Designing a nanobody against the methyltransferase RlmB

A binder at this site on RlmB, the bacterial 23S rRNA (guanosine-2'-O)-methyltransferase, must cover exposed hydrophobic side chains that lie among charged residues and open stretches of backbone. Burying the former is favorable, but polar groups stripped of water along the way need new partners. All structures and outcomes here are computed from models of the interface, not measured.

Target sequence: MSKRKRRQTSRSGRSTVYGRNPVLELLRAGWPVREVWLAGEADDARLRQIVSACSGLGIPIRHLPARELTARLGHSDHQGVAAVLGEVQYADLDAVFARAREAGEPPFVAVLDSIQDPQNLGAILRSAEAAGLHGVIIPKRRAVGLTPAVAKASAGAFAHLPVVQVTNLVRTALELKDAGLWIVAADQSGDTSLWEARLDGPIAVVVGSEGKGIHRLLRETCDFTVRIPMLGKIESLNASVAAALLFYEVRRRRRGVNRE

Starting nanobody: EVQLQASGGGFVQPGGSLRLSCAASGAVSSSDVAGWFRQAPGKEREFVSAISGGTYPWHYYADSVKGRFTISRDNSKNTVYLQMNSLRAEDTATYYCAWVNGGGYLEDYAYWGQGTQVTVSS

Predicted starting complex, target first:
Amino acid sequence: MSKRKRRQTSRSGRSTVYGRNPVLELLRAGWPVREVWLAGEADDARLRQIVSACSGLGIPIRHLPARELTARLGHSDHQGVAAVLGEVQYADLDAVFARAREAGEPPFVAVLDSIQDPQNLGAILRSAEAAGLHGVIIPKRRAVGLTPAVAKASAGAFAHLPVVQVTNLVRTALELKDAGLWIVAADQSGDTSLWEARLDGPIAVVVGSEGKGIHRLLRETCDFTVRIPMLGKIESLNASVAAALLFYEVRRRRRGVNRE
Amino acid sequence: EVQLQASGGGFVQPGGSLRLSCAASGAVSSSDVAGWFRQAPGKEREFVSAISGGTYPWHYYADSVKGRFTISRDNSKNTVYLQMNSLRAEDTATYYCAWVNGGGYLEDYAYWGQGTQVTVSS
């Protein structure tokens, strides 16, 4: 309750986050912030941390009387501080392929189908950034986009790799195939074990939700499917865990480790 | 079916340059992936470079040739080139071009050309 109440939309259409801990967490997650509103002196440790973070990030602080802050927010439950959120810029596919060229590697991208949980998207972005993916593609509809919650769950990784939002995943997958990528999906009925599949070339890895998996038309674009061997009675993994296993097997193969 | 004609090999002194060409004919398209491999006597075939020609072009190189070799592609001629500069004795090998229709892995699904010999000798 309290954390979700800490975000609101201003009359200009911009969202604000208020409260000492929520603002500090937002700054630490690396979300774009236009300015911070501060009422009174930064006389406790969290307010000093907020001021220090703003200074390091070049974020302006506007000092206001407490009653003006209350008036702007429409309530007094702000603990003397609020942040005006900036907008997140999604990348395009040109940025993804530019990153691959800069790395001197074959393209390595992820296509996420119907990931709606901010924790899963954040964890996937964290793993993708750590594994050196060149981009992550998400749909505009029926999926979570980049939000402060996703940024926090990613530990800020969302800001360090291209995230591309598209209206049609199937069309985008076909564009990736035209660009020379193979489309590979994790599927429990997959043709090949993850450990035996060829994953060291130009590749797009498709990850679906735990319950519904990958939409049929998108699955039909896949060149092959891989299964993650399961030795127990559980038939599926959390989506972010499955993604991390796929990402790091691709990374392992690209380092020249024996694929068998 | 894809047919490949590789050319441009020869003898060169260390520090010299050569340009290899690989012309493709048959069922080819701009989205195909093409590249170069090489094999020295008594050694395994190794990857050199690959390139795609689609809407979002990309290329990459083996570490041993980065900064010295440049791969390029002329889609109007369905030809892939390898400009080899600052050649070293260890670059001596038979160079093979490879071509994959659509996306894919050059090592597993490629059509292969005949090799062209590159000899770098002082």
């Amino acid at each position: 309750m309290s954390k979700r109440k800490r975000r609101q939309t201003s009359r200009s259409g911009r969202s604000t986050v208020y409260g000492r801990n929520p603002v500090l967490e937002l700054l630490r997650a690396g979300w774009p912030v236009r300015e911070v509103w501060l009422a009174g002196e930064a006389d406790d440790a969290r307010l000093r941390q907020i001021v220090s973070a703003c200074s390091g990030l070049g974020i302006p602080i506007r000092h206001l009387p407490a009653r003006e802050l209350t008036a702007r927010l429409g309530h007094s439950d702000h603990q003397g501080v609020a942040a005006v959120l900036g907008e997140v810029q999604y990348a395009d596919l040109d940025a993804v392929f530019a990153r691959a060229r800069e790395a001197g590697e074959p393209p390595f991208v992820a296509v996420l189908d119907s990931i709606q949980d901010p924790q899963n998207l954040g964890a996937i972005l964290r793993s993708a950034e750590a594994a050196g993916l060149h981009g992550v593609i998400i749909p505009k509809r029926r999926a979570v986009g980049l939000t402060p919650a996703v940024a926090k769950a990613s530990a800020g990784a969302f800001a360090h790799l291209p995230v591309v939002q598209v209206t049609n995943l199937v069309r985008t997958a076909l564009e990736l195939k035209d660009a020379g990528l193979w489309i590979v999906a994790a599927d429990q009925s997959g043709d090949t074990s993850l450990w035996e599949a060829r994953l060291d070339g130009p590749i797009a890895v498709v990850v679906g939700s735990e319950g519904k998996g990958i939409h049929r038309l998108l699955r039909e674009t896949c060149d092959f499917t891989v299964r993650i061997p399961m030795l127990g009675k559980i038939e599926s993994l959390n989506a972010s865990v499955a993604a991390a296993l796929l990402f790091y097997e691709v990374r392992r193969r690209r380092r020249g480790v024996n694929r068998e | 079916e894809v047919q490949l004609q590789a050319s441009g090999g020869g003898f060169v002194q260390p520090g010299g340059s050569l340009r290899l060409s690989c012309a493709a004919s048959g069922a080819v398209s701009s989205s195909d992936v093409a590249g170069w491999f090489r094999q020295a006597p008594g050694k395994e075939r190794e990857f050199v470079s690959a390139i795609s020609g689609g809407t979002y072009p990309w290329h990459y190189y083996a570490d041993s040739v980065k900064g010295r070799f440049t791969i390029s592609r002329d889609n109007s001629k369905n030809t892939v080139y390898l400009q080899m500069n600052s050649l070293r004795a260890e670059d001596t090998a038979t160079y093979y071009c490879a071509w994959v229709n659509g996306g894919g892995y050059l090592e597993d699904y490629a059509y292969w050309g005949q090799g062209t010999q590159v000899t770098v000798s002082s």

Numbering runs sequentially along each chain, without an antibody scheme. At the start, the binder's CDR2 sets Y56 against target L93, D94 and F97, and W58 against target F97, P107, G180 and P202. Its CDR3 meets the target around W182 and R198. Each variant is made from, and compared with, the incumbent, the best design so far.

What does T55A+Y109W do to the starting design? It is predicted to impair binding. In CDR3, Y109 rests on target W182, whereas tryptophan finds no steady partner. CDR2 position 55 only grazes target D178 with either side chain, and binder S52 loses its hydrogen bond to the backbone of target A179. The larger ring may fit poorly, but neither mutation is tested alone.

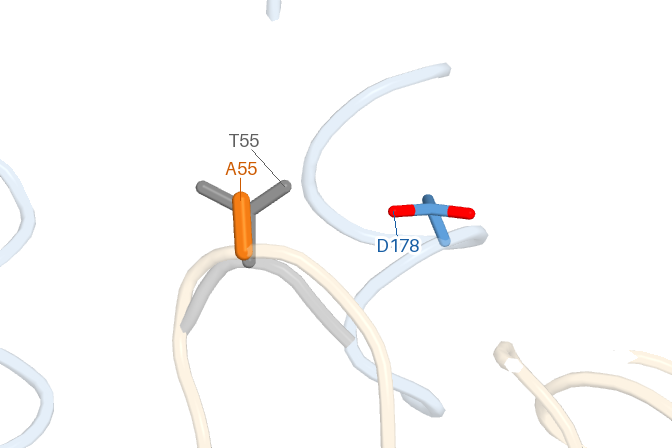
T55A beside target D178, with the old side chain in gray, the new one in orange and target residues in blue. In every panel, a dashed line is a polar contact in that particular model; the text goes by what most predictions agree on, which may be fewer bonds.

How does P57E+L106Y fare? It is a better predicted binder and becomes the incumbent. CDR2 position 57 keeps its backbone hydrogen bond to target R101, and in CDR3, Y106 brushes target R198 where leucine had no steady contact. Binder S31, S52 and Y109 lose contacts with target D178, A179 and W182, respectively, so the contacts do not explain the gain.

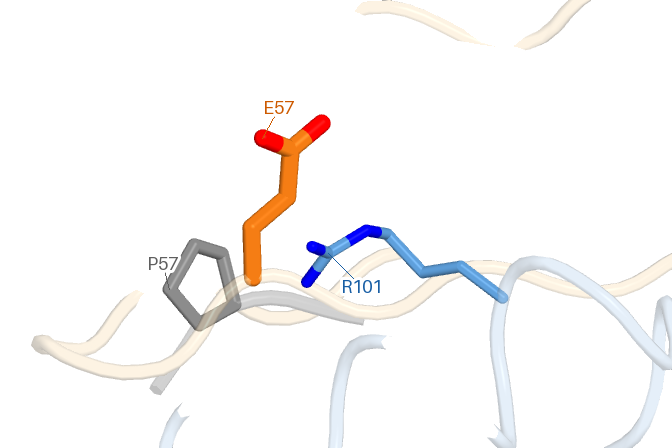
P57E with target R101.

What follows from D32Y+Y109L? The predicted effect is positive, and both mutations are carried forward. Y109 has no steady contact in the incumbent, but leucine settles against target W182 and R198, suggesting a better fit. CDR1 position 32 stays unengaged, although its neighbors rearrange: binder S30 gains a hydrogen bond to target D178, S31 trades one for packing there, and V33 meets target G180. Either mutation could be responsible.

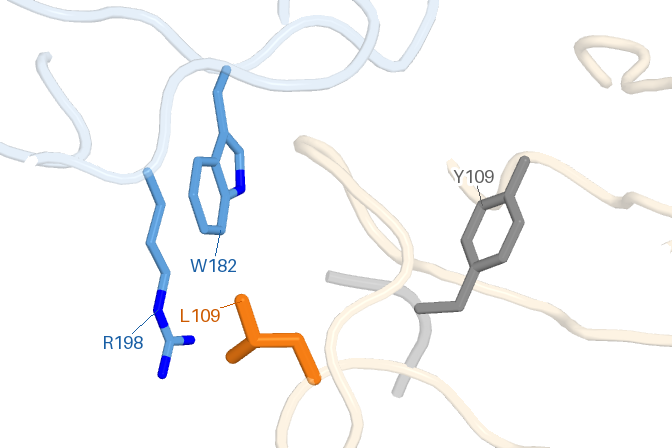
Y109L with target W182 and R198, the old binder laid onto the new pose.

What is the effect of Y56A? It is predicted to be severely damaging. The CDR2 tyrosine spans target L93, D94 and F97, while alanine retains only F97 of these and picks up A179. The hydrogen bonds from binder S30 to target D178 and binder Y106 to target D200 also go, though Y106 gains one to the backbone of target R198. A broad ring probably covers this helical surface as a methyl group cannot.

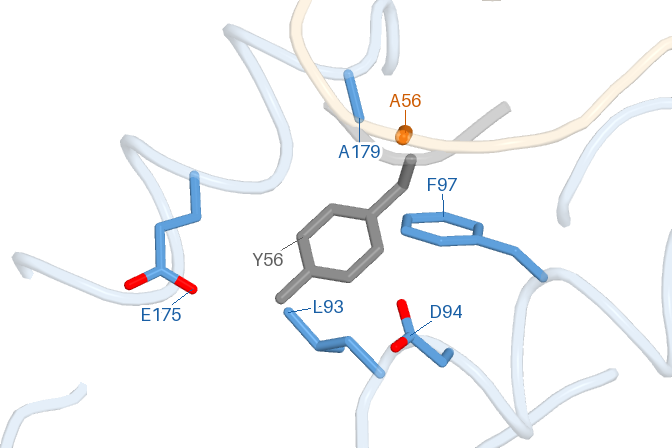
Y56A among target L93, D94, F97, E175 and A179.

How does S30V+G102F compare with the incumbent? It is predicted to bind worse. Valine lacks the hydroxyl with which S30 bonds to target D178. In CDR3, phenylalanine lies against target W182 and P202, but the backbone hydrogen bond from G102 to W182 disappears. Binder D108 also loses its salt bridge to target R198, and L109 leaves W182. The added hydrophobic contact apparently fails to repay these losses.

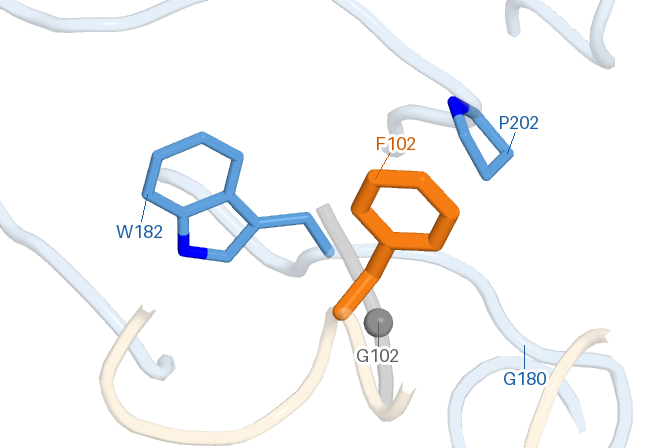
G102F with target G180, W182 and P202.

What happens with G54R+G104L? The result is a poorer predicted binder. G104 in CDR3 makes a backbone-to-backbone hydrogen bond with target D200, and G54 in CDR2 skims target D178; neither replacement holds a steady contact. Binder Y56 gains contacts with target E175 and A179, but Y106 loses its hydrogen bonding to D200, as does S30 to D178. Leucine may distort the loop, though its share of the effect is not isolated.

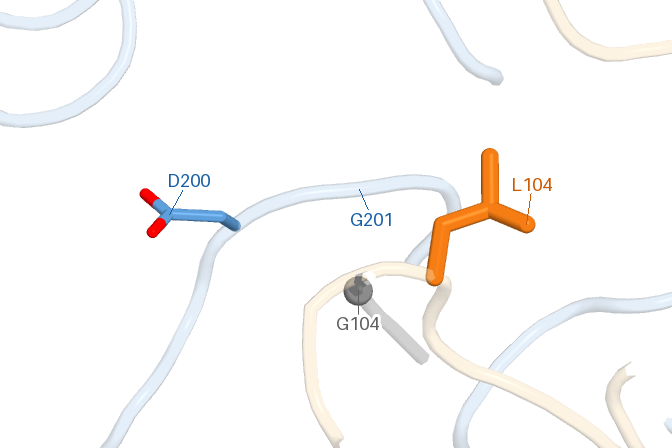
G104L beside target D200 and G201.

Where does N101W+D108K lead? Its predicted effect is negative. Within CDR3, N101 lightly touches target W182 and D108 pairs with target R198, while neither new residue engages the target. Binder S30 and Y106 also lose contacts with target D178 and D200, respectively. Swapping an arginine's acidic partner for a positive charge is a plausible cause, although the tryptophan may contribute.

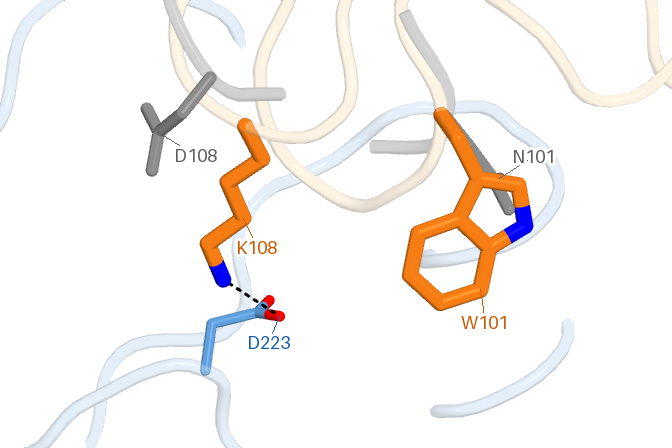
D108K and N101W with target D223, the old binder laid onto the new pose.

What does G103A do? This mutation is predicted to be damaging. The CDR3 glycine sits just within reach of target G180, W182, D200, G201 and P202. Alanine presses more firmly on W182 and P202, yet hydrogen bonding is lost between binder Y106 and target D200 and between binder S30 and target D178. Even a methyl group seems enough to displace polar contacts elsewhere.

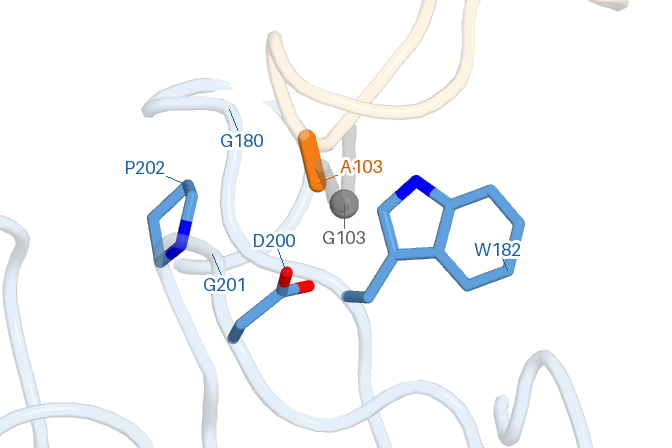
G103A among target G180, W182, D200, G201 and P202.

How does the design respond to S31K+G54R? It is predicted to bind worse. In CDR1, lysine keeps the packing of S31 against target D178 and adds a salt bridge, while R54 again finds no partner. Binder Y56 and W58 gain contacts, but the S30 bond to D178, the V33 contact with target G180 and the Y106 bond to the target D200 side chain vanish. A new salt bridge evidently need not bring a net gain.

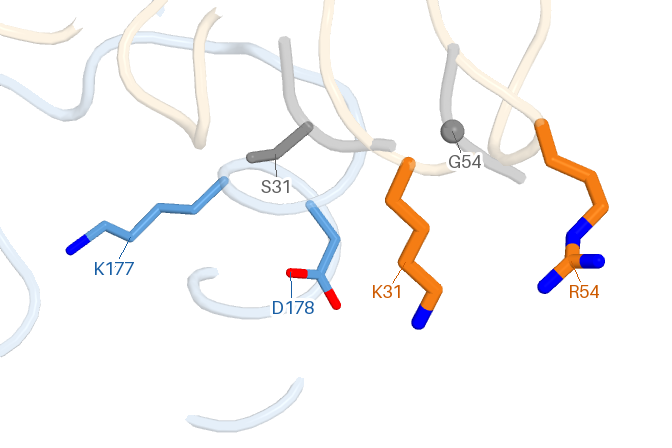
S31K and G54R with target K177 and D178.

What comes of W58V? It is predicted to impair binding greatly. The CDR2 tryptophan nestles against target F97, P107 and P202 and donates a hydrogen bond to the backbone of target A179. With valine, the binder cannot be placed reliably, so its new contacts are unknown. Valine has neither the broad ring nor the side-chain donor, which probably accounts for the loss.

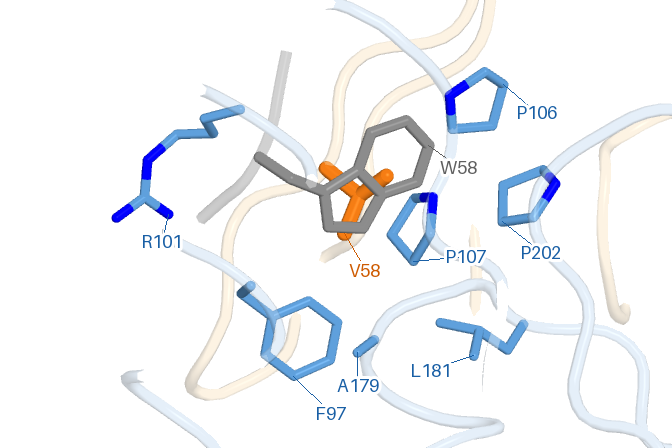
W58V with target F97, R101, P106, P107, A179, L181 and P202.

What is the outcome of S29T? It is predicted to be advantageous and joins the incumbent. Neither serine nor threonine at this CDR1 position touches the target steadily, so the contacts offer no explanation. An effect of the branched side chain on loop shape is only a conjecture.

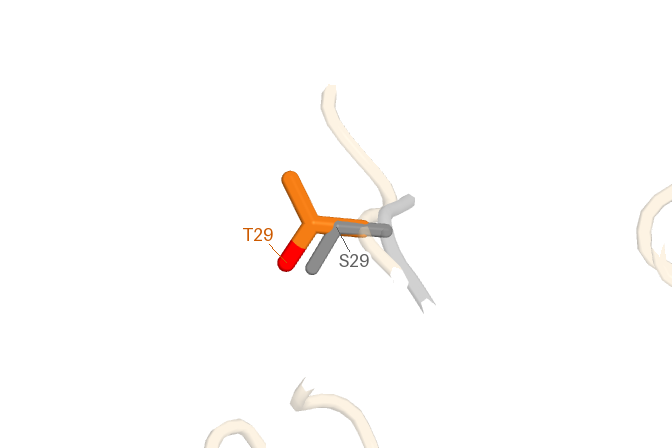
S29T, with no target residue near enough to be drawn.

How does G104H perform? The variant is a poorer predicted binder. Histidine leans on target W182 but gives up the glycine's backbone hydrogen bond to target D200. Leucine loses the same bond, which suggests that glycine permits a backbone shape or close approach that bulky residues do not.

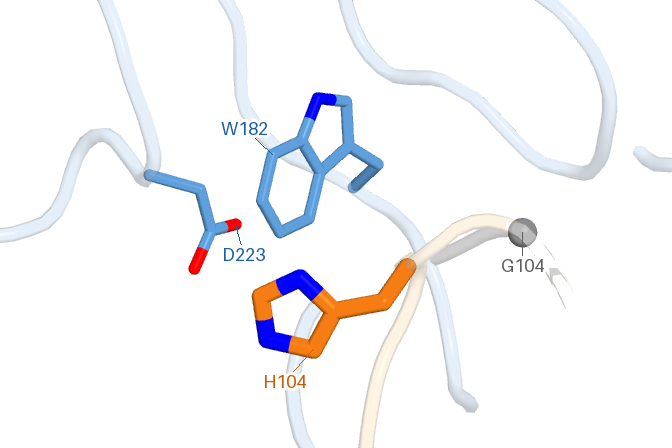
G104H with target W182 and D223, the old binder laid onto the new pose.

What about L109I? It is predicted to be tolerated, with essentially no change, and the incumbent keeps leucine. Both isomers rest against target W182, so the position of the branch seems to matter little at this size.

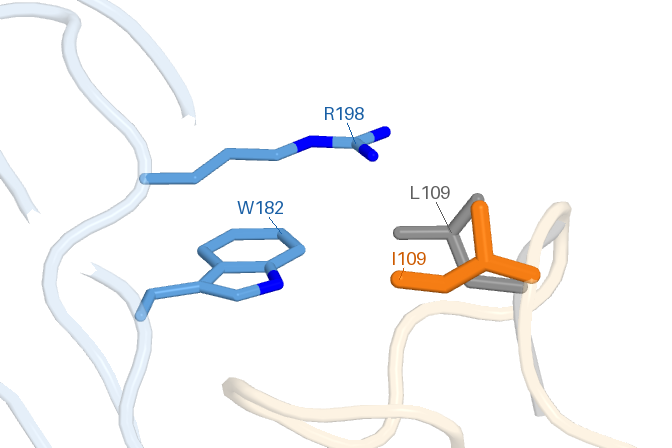
L109I with target W182 and R198.

What does L109V do at the same position? It is predicted to impair binding. Valine loses the contact with target W182, and backbone-mediated hydrogen bonds go too, from binder G102, G104 and Y106 to target W182, D200 and L199, respectively. Valine is probably too short to reach the ring and support the neighboring loop.

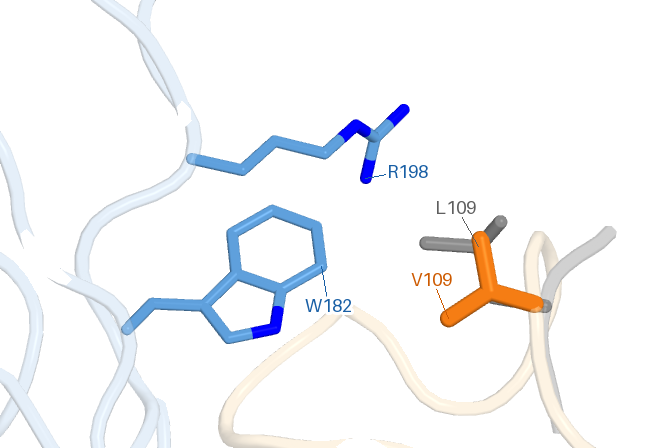
L109V with target W182 and R198.

The best design overall carries S29T+D32Y+P57E+L106Y+Y109L. It is a far better predicted binder than the start, and its interface is modelled with confidence.

Final nanobody: EVQLQASGGGFVQPGGSLRLSCAASGAVTSSYVAGWFRQAPGKEREFVSAISGGTYEWHYYADSVKGRFTISRDNSKNTVYLQMNSLRAEDTATYYCAWVNGGGYYEDLAYWGQGTQVTVSS

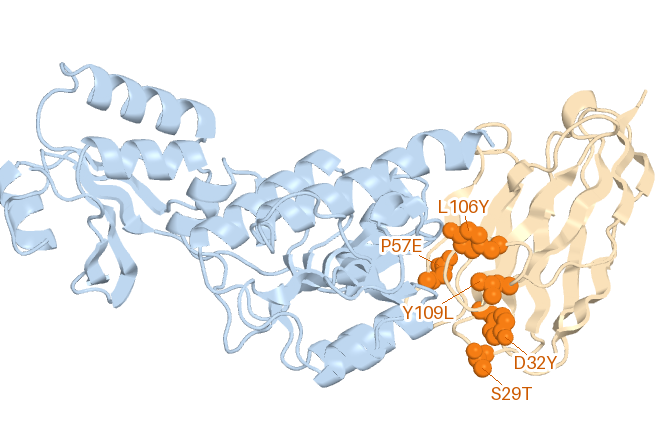
The final complex, with the target in pale blue, the binder in pale orange and side chains that differ from the start as orange spheres.

The predictions favor large aromatic residues in CDR2: Y56 across target L93, D94 and F97, and W58 against target F97, P107 and P202 with a bond to the A179 backbone. Shrinking either brings the heaviest predicted losses. In CDR1, they favor small polar S30 and S31 beside target D178. Binder T29 helps for no visible reason, while Y32 and E57 are supported only as members of pairs.

In CDR3, the predictions favor glycines at 102 to 104, whose backbones bond to target W182, G180 and D200. Binder Y106, also introduced in a pair, ends up covering target W182, R198 and D200, much as Y105 does at the start, and hydrogen bonds to target L199 and D200. An acidic D108 suits target R198, and leucine or isoleucine at 109 suits target W182. The changes to avoid are side chains on the glycine stretch, valine at 109, probably a bulky ring there or a positive charge at 108, and new contacts that come at the expense of the existing hydrogen bonds.